# Designing a nanobody against RuvX

The target is the Holliday junction resolvase RuvX from Mycoplasmopsis.

Target sequence: MRKLALDIGAASCGFAITDEQEIISSSLINLKFPENDFERIYEQIKIYLSEYKIDGLVIGYPLKIDGSKSSTTLMVEEVTERIKEIFNLPILFVNEQYSTKKAHWSND

Starting nanobody, numbered sequentially along its chain: QVQLQESGGGLVQAGGSLRLSCAASGNIDINYPMGWYRQAPGKEREFVAAIWSDGFAFYADSVKGRFTISRDNAKNTVYLQMNSLKPEDTAVYYCASGYHEYWGQGTQVTVSS

In silico complex, binder last:
């Protein structure tokens, strides 16, 4: 099974995927869409789920514990909740620098 | 409800090792990843390592090669073996499950020079 990584933005979403042995990863697309048209993200995930056996998602996210959140943080949370509702896949949040830009994974 | 209990923190000299454990109890979905995050004073919480039930592990660059995460699915427990510890590893280490919905209370790791 593979893991799919997402970098969610207001008008774009970067995608990366592992190989089937989950040893290496490769970039997919950087999807562009009209600002806040997040349905395009869900449609693209459906396409990848039809093409690959994916059993988990990795999403870049600012990992803060204070009570304040940026508009970007709130947007990622809302989109992620919708992804969870639609796909019911396990999700791991990582610091933004470890998502699709740092597509270096290990299976051990 | 899910409860997470960390253990294994403490004081260690630079170059030393510690092994953290996190036991999960309650209504656990084994398919969700479990992992470790840490926070040093005055800094933002940062991702350390996580592992899925199939054994897929993901590490922050700063700990890769020094830390090893493992998982016992039957016990709903994850372990973090921390080797070659450095003073910059000093932090409260938090266990987390789900997409950060459940957190433990944290365990202090202090690495002296």
């Amino acid at each position: 099974m593979r893991k799919l990584a997402l970098d969610i933005g207001a008008a774009s979403c970067g995608f990366a995927i592992t190989d089937e042995q989950e040893i290496i990863s490769s970039s997919l697309i950087n999807l562009k869409f009209p600002e806040n048209d997040f349905e395009r993200i869900y449609e693209q995930i459906k396409i990848y789920l039809s093409e690959y056996k994916i059993d988990g998602l990795v999403i870049g996210y600012p990992l803060k514990i204070d009570g304040s959140k940026s508009s970007t943080t709130l947007m990622v949370e809302e989109v992620t909740e919708r992804i969870k509702e639609i796909f019911n896949l396990p999700i791991l949040f990582v610091n933004e620098q470890y998502s699709t830009k740092k597509a270096h994974w290990s299976n051990d | 409800q899910v409860q997470l209990q960390e253990s294994g923190g403490g004081l260690v000299q630079a170059g030393g090792s510690l092994r953290l454990s996190c036991a999960a109890s309650g209504n656990i979905d084994i398919n969700y990843p479990m992992g470790w995050y840490r926070q040093a004073p005055g800094k933002e919480r940062e991702f350390v390592a996580a592992i899925w039930s199939d054994g897929f592990a993901f590490y922050a660059d700063s700990v890769k090669g020094r830390f090893t995460i493992s998982r016992d699915n039957a016990k709903n427990t994850v372990y973090l073996q921390m080797n070659s510890l450095k003073p910059e590893d000093t932090a409260v280490y938090y266990c987390a499950s789900g997409y950060h919905e459940y957190w433990g209370q944290g365990t202090q790791v202090t690495v002296s020079s």

All structures and binding outcomes here are computational estimates, and none has been measured.

## Step 1

Problem: The starting nanobody is our reference. What does the swap Asp54→Val in its CDR2 loop do?

Solution: The variant is a far poorer predicted binder. Asp54 forms a salt bridge with target Lys3, despite lying near the like charges of target Glu22 and Asp55. Valine yields no reliable pose, perhaps because a nonpolar side chain suits this charged patch badly.

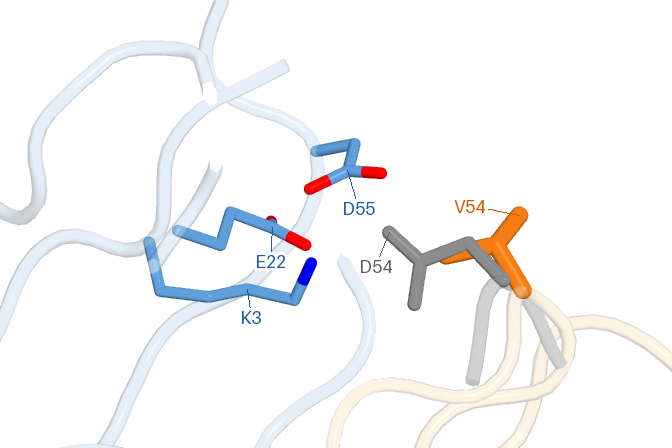
Asp54→Val overlaid on the reference pose, with the old side chain gray, the new one orange, and target Lys3, Glu22 and Asp55 blue. The close-ups each come from a single predicted structure, whose polar contacts are dashed; only those that persist from model to model count as bonds in the text.

## Step 2

Problem: How does the binder fare with Tyr32→Phe + Asp54→Leu + Glu101→Thr, one swap in each CDR?

Solution: It is far inferior by the score and cannot be placed with confidence. In the reference, Tyr32 rests against target Pro90, while binder Glu101 has no lasting contact. A nonpolar residue again replaces the salt bridge at 54, a plausible cause, though the swaps are not separated.

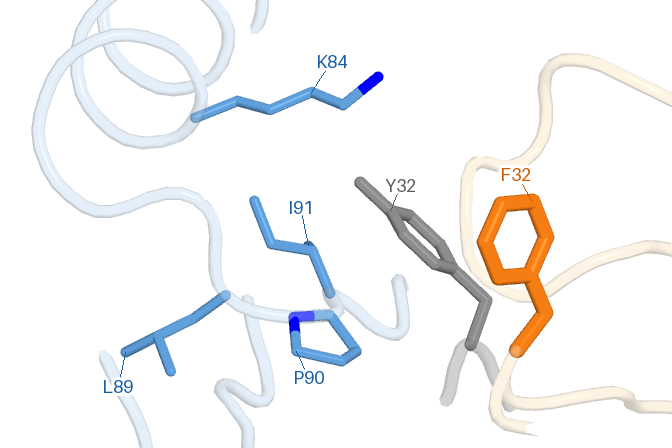
Tyr32→Phe overlaid on the reference pose, near target Lys84, Leu89, Pro90 and Ile91.

## Step 3

Problem: What follows from Ala57→Leu in CDR2?

Solution: The score is about level, so the reference stays. Alanine only grazes target Ser106 and Asn107, and leucine merely brushes these and Trp105. The position seems too peripheral for extra bulk to matter.

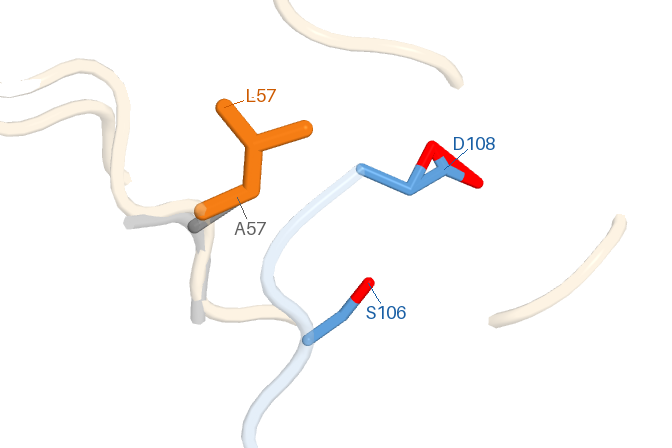
Ala57→Leu beside target Ser106 and Asp108.

## Step 4

Problem: And next door, what about Phe56→Val?

Solution: Predicted binding is much the same, and the swap is not kept. Phenylalanine lies against target Lys3, Glu22, Trp105, Ser106 and Asn107, whereas valine holds no steady contact. Apparently the ring gains little from these mostly polar neighbours.

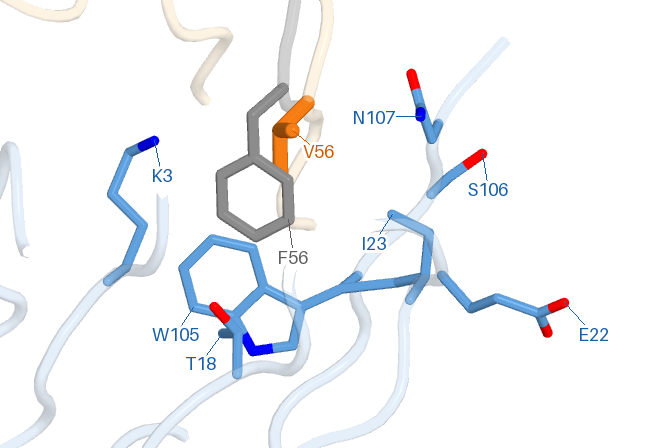
Phe56→Val with target Lys3, Glu22 and Trp105 to Asn107.

## Step 5

Problem: Turning to CDR3, how does Tyr99→Asp compare?

Solution: This is a better predicted binder and becomes the reference. Tyrosine touches target Thr80, Glu81, Lys84, Ile91 and Phe93, and hydrogen-bonds to Glu81. Aspartate instead makes a salt bridge with Lys84 and a backbone hydrogen bond with Ile91.

Binder Gly98 also gains a backbone bond to target Phe93, although binder Tyr37 and Gln39 lose their packing against target Leu63 and Ile65. Charge pairing and a closer fit along the target strand probably outweigh the losses.

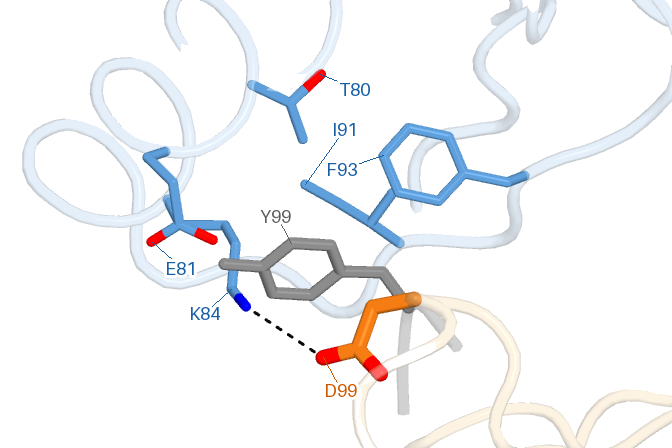
Tyr99→Asp among target Thr80, Glu81, Lys84, Ile91 and Phe93.

## Step 6

Problem: What do you expect from Tyr32→Asn + Asp54→Arg + Phe56→Asn, across CDR1 and CDR2?

Solution: By the score the trio is superior, and all three swaps carry forward. Asn32 gives up the contact with target Pro90. Arg54 forms a salt bridge with target Asp55 in place of the one with Lys3, and binder Asn56 trades the ring's packing for a hydrogen bond to target Glu22.

Two target acids that faced a like charge now have complementary partners. That may explain the gain, but no single swap can take the credit.

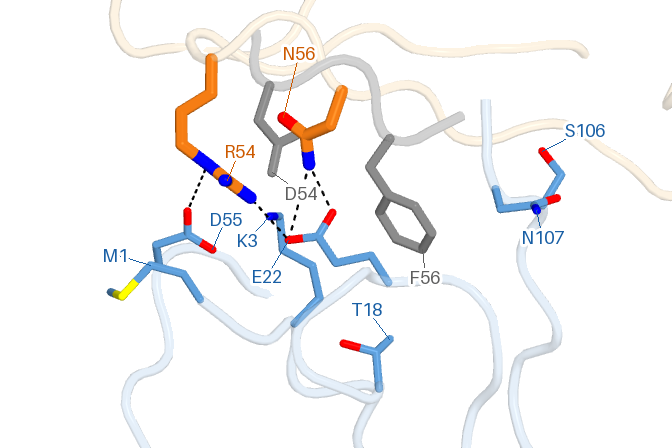
Phe56→Asn + Asp54→Arg, with target residues including Lys3, Glu22 and Asp55.

## Step 7

Problem: What happens with Gly98→Ile in CDR3?

Solution: We get a far poorer predicted binder, with no dependable pose. Gly98 bonds backbone to backbone with target Phe93, and such a close approach probably leaves no room for a branched side chain.

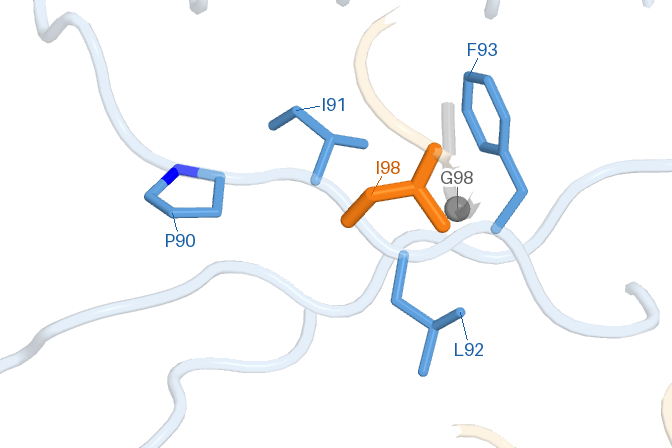
Gly98→Ile overlaid on the reference pose, along target Pro90 to Phe93.

## Step 8

Problem: Where does Trp52→Tyr + Phe58→Ser + His100→Leu, in CDR2 and CDR3, leave the binder?

Solution: It ends up far inferior by the score, its placement uncertain. In the reference, Trp52 spans target Lys3, Gly56, Val58, Pro90 and Leu92. Binder Phe58 meets target Trp105, and binder His100 meets target Tyr61 and Phe93. Shrinking or removing these rings likely costs packing, though we cannot apportion the blame.

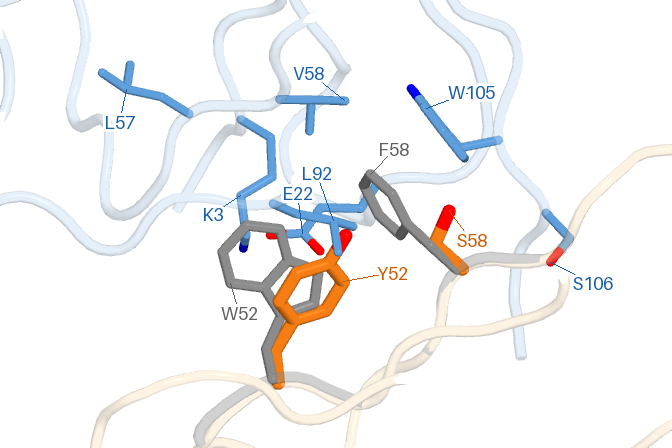
Trp52→Tyr + Phe58→Ser overlaid on the reference pose, near target Lys3, Val58, Leu92 and Trp105.

## Step 9

Problem: Suppose we make Trp52→Tyr + Asn56→Gln + Tyr59→Gln, all in CDR2. What then?

Solution: The result is a far poorer predicted binder, and no trustworthy pose emerges. The swaps alter the broad Trp52 contact, the Asn56 bond to target Glu22, and a tyrosine that only skims target His104, Ser106 and Asp108. Suspicion falls on Trp52→Tyr, shared with the previous step, but it is not tested alone.

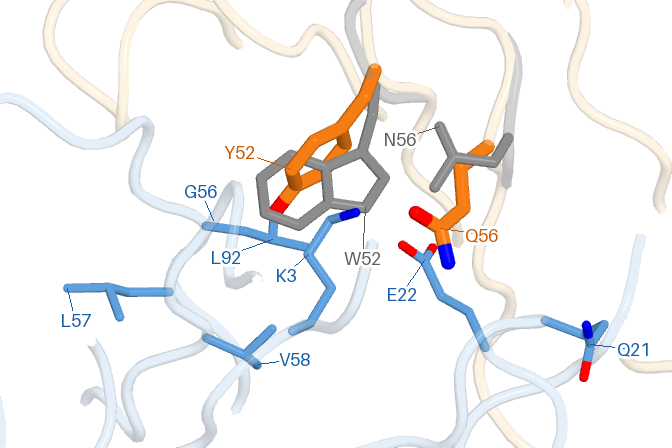
Trp52→Tyr + Asn56→Gln overlaid on the reference pose, near target Lys3, Glu22, Val58 and Leu92.

## Step 10

Problem: How does Ala57→Thr + His100→Phe, in CDR2 and CDR3, turn out?

Solution: The pair is superior by the score and gives us a new reference. Phe100 keeps histidine's contacts with target Tyr61 and Phe93 and also reaches Leu63. Binder Thr57 loses alanine's faint touch on target Ser106, and binder Asp99 loses its backbone bond to target Ile91. A more hydrophobic ring on a hydrophobic patch is the likelier source of the gain, though the swaps arrive together.

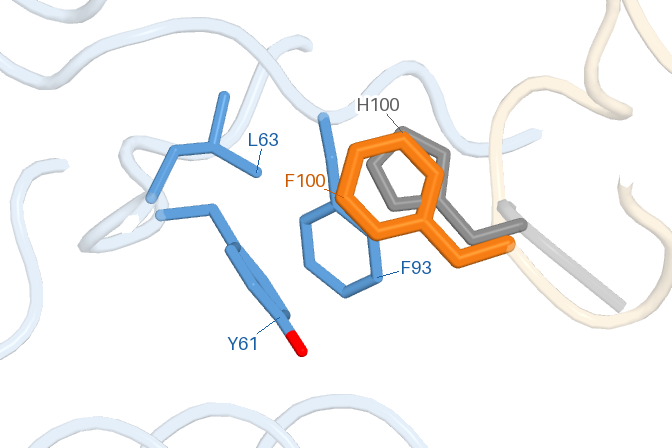
His100→Phe with target Tyr61, Leu63 and Phe93.

## Step 11

Problem: What is the effect of Trp52→Leu in CDR2?

Solution: Leucine makes a far poorer predicted binder that finds no convincing pose. It presumably cannot cover the surface that tryptophan spans, from target Lys3 across Val58 to Leu92. Hydrophobicity alone seems insufficient here.

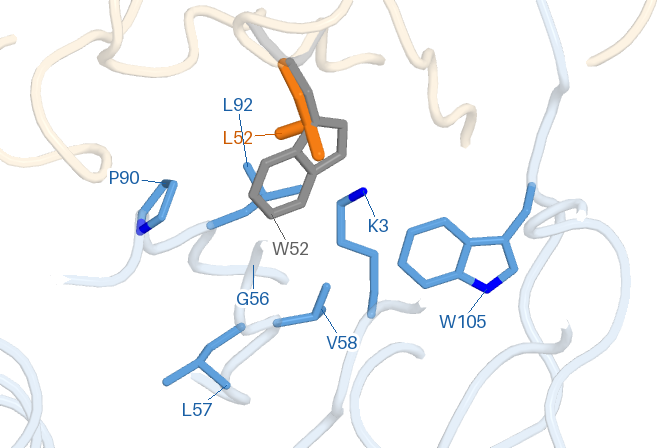
Trp52→Leu overlaid on the reference pose, near target Lys3, Gly56, Val58, Pro90 and Leu92.

## Step 12

Problem: What comes of Pro33→Ser + Tyr59→Pro + Phe100→His, spread over the three CDRs?

Solution: By the score, this variant is far inferior. Pro33 sits against target Ile91 and Leu92, whereas serine offers a hydrogen bond to the Ile91 backbone. Binder His100 no longer reaches target Leu63, and framework Gln39 and Glu44 lose contacts with the target's Leu63 to Ile65 loop.

Neither residue at binder position 59 has a steady contact, but proline could strain the backbone. That and the lost packing may both contribute.

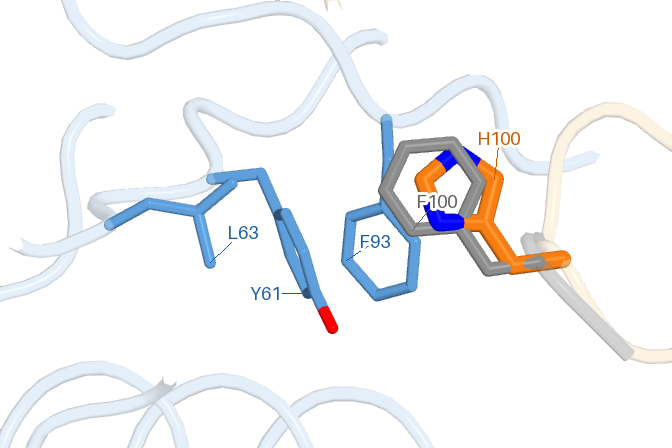
Phe100→His with target Tyr61, Leu63 and Phe93.

## Step 13

Problem: How would you rank Thr57→Asn + Asp99→Ile, in CDR2 and CDR3?

Solution: It is a far poorer predicted binder, without a reliable pose. Thr57 has no lasting contact, while Asp99 pairs with target Lys84, so removing that charge is the more probable cause.

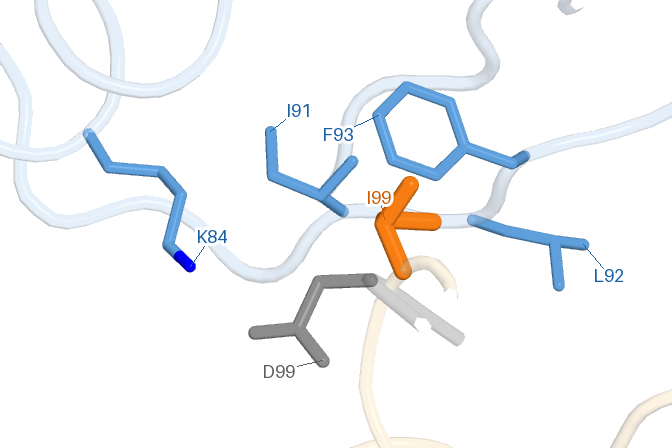
Asp99→Ile overlaid on the reference pose, near target Lys84 and Ile91 to Phe93.

## Step 14

Problem: What does Asp99→Phe in CDR3 do on its own?

Solution: The variant is far inferior by the score, and its pose is uncertain. Phenylalanine can form neither aspartate's salt bridge with target Lys84 nor the original tyrosine's hydrogen bond to target Glu81. This charged helix face appears to want a polar partner.

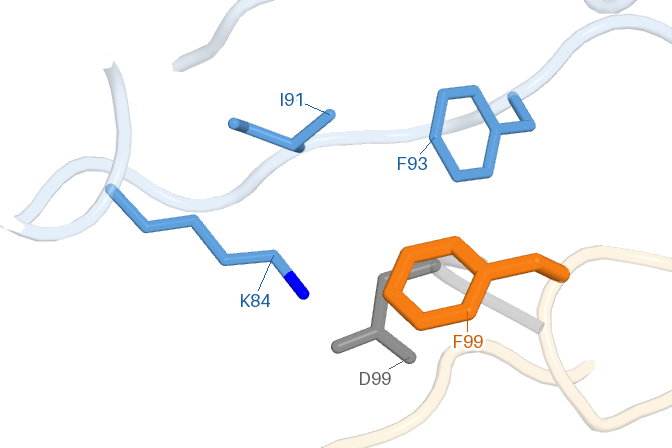
Asp99→Phe with target Lys84, Ile91 and Phe93.

## Step 15

Problem: Back in CDR2, how does Thr57→Ser fare?

Solution: The two designs are roughly tied by the score, and threonine stays. Where it has no steady contact, serine hydrogen-bonds to target Ser106 and Asp108. These bonds bring no evident gain, possibly because the end of the target chain is mobile and exposed to water.

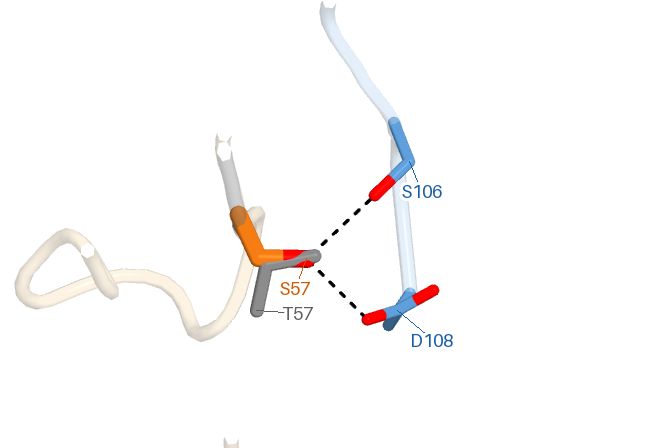
Thr57→Ser beside target Ser106 and Asp108.

## Step 16

Problem: What should we expect of Phe58→Leu in CDR2?

Solution: It gives a comparable predicted binder, so the reference stands. Phenylalanine leans on target Val94 and leucine on target Trp105, suggesting that one hydrophobic contact can replace the other.

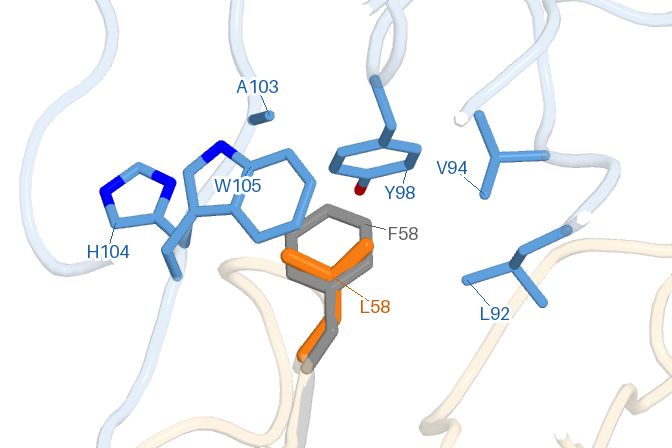
Phe58→Leu with target Leu92, Val94, Tyr98 and Trp105.

## Step 17

Problem: How does the binder respond to Gly98→Leu in CDR3?

Solution: It becomes far inferior by the score. Leucine touches target Leu92, but glycine's backbone bond to target Phe93 is gone and the pose shifts. Framework Gln39 loses its bond to target Ile65, and framework Glu44 its packing against target Leu63 and Ile65. As with isoleucine, bulk seems to keep the backbones apart.

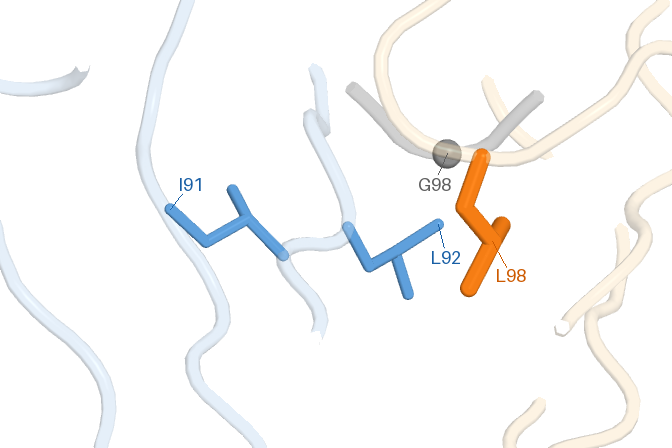
Gly98→Leu beside target Ile91 and Leu92.

## What this target wants

The best design is the reference from step 10, carrying Tyr32→Asn + Asp54→Arg + Phe56→Asn + Ala57→Thr + Tyr99→Asp + His100→Phe. It is a far better predicted binder than the start, with a confidently modelled interface.

Final sequence: QVQLQESGGGLVQAGGSLRLSCAASGNIDINNPMGWYRQAPGKEREFVAAIWSRGNTFYADSVKGRFTISRDNAKNTVYLQMNSLKPEDTAVYYCASGDFEYWGQGTQVTVSS

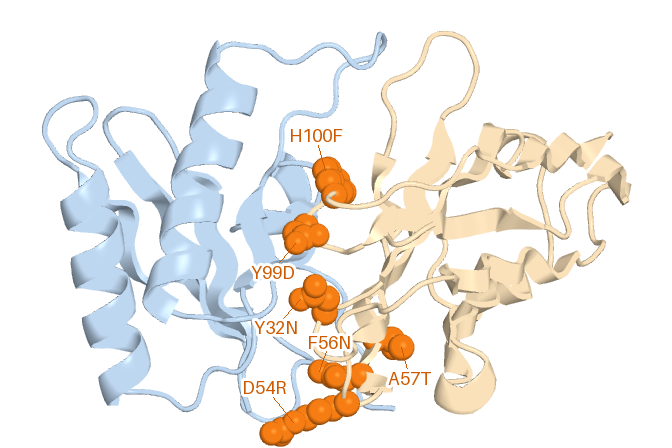
The final complex, with the target pale blue, the binder pale orange and side chains that differ from the start as orange spheres.

The predictions favor a binder built around the target strand from Ile91 to Val94. Binder Pro33, Phe47, Ala50 and the large ring of Trp52 cover target Leu92, while binder Tyr37 and Gly98 bond to the backbone of target Phe93. Framework Gln39 and Glu44 hold the target loop around Ile65.

Around this core, they favor aspartate at binder position 99, facing target Lys84. On the evidence of combined swaps, they also favor phenylalanine at 100 against target Tyr61, Leu63 and Phe93, and arginine at 54 with asparagine at 56 opposite target Asp55 and Glu22.

Binder position 57 tolerates several side chains, and 58 accepts leucine. The predictions argue against bulk at 98, a smaller side chain at 52, and purely nonpolar residues at 54 or 99.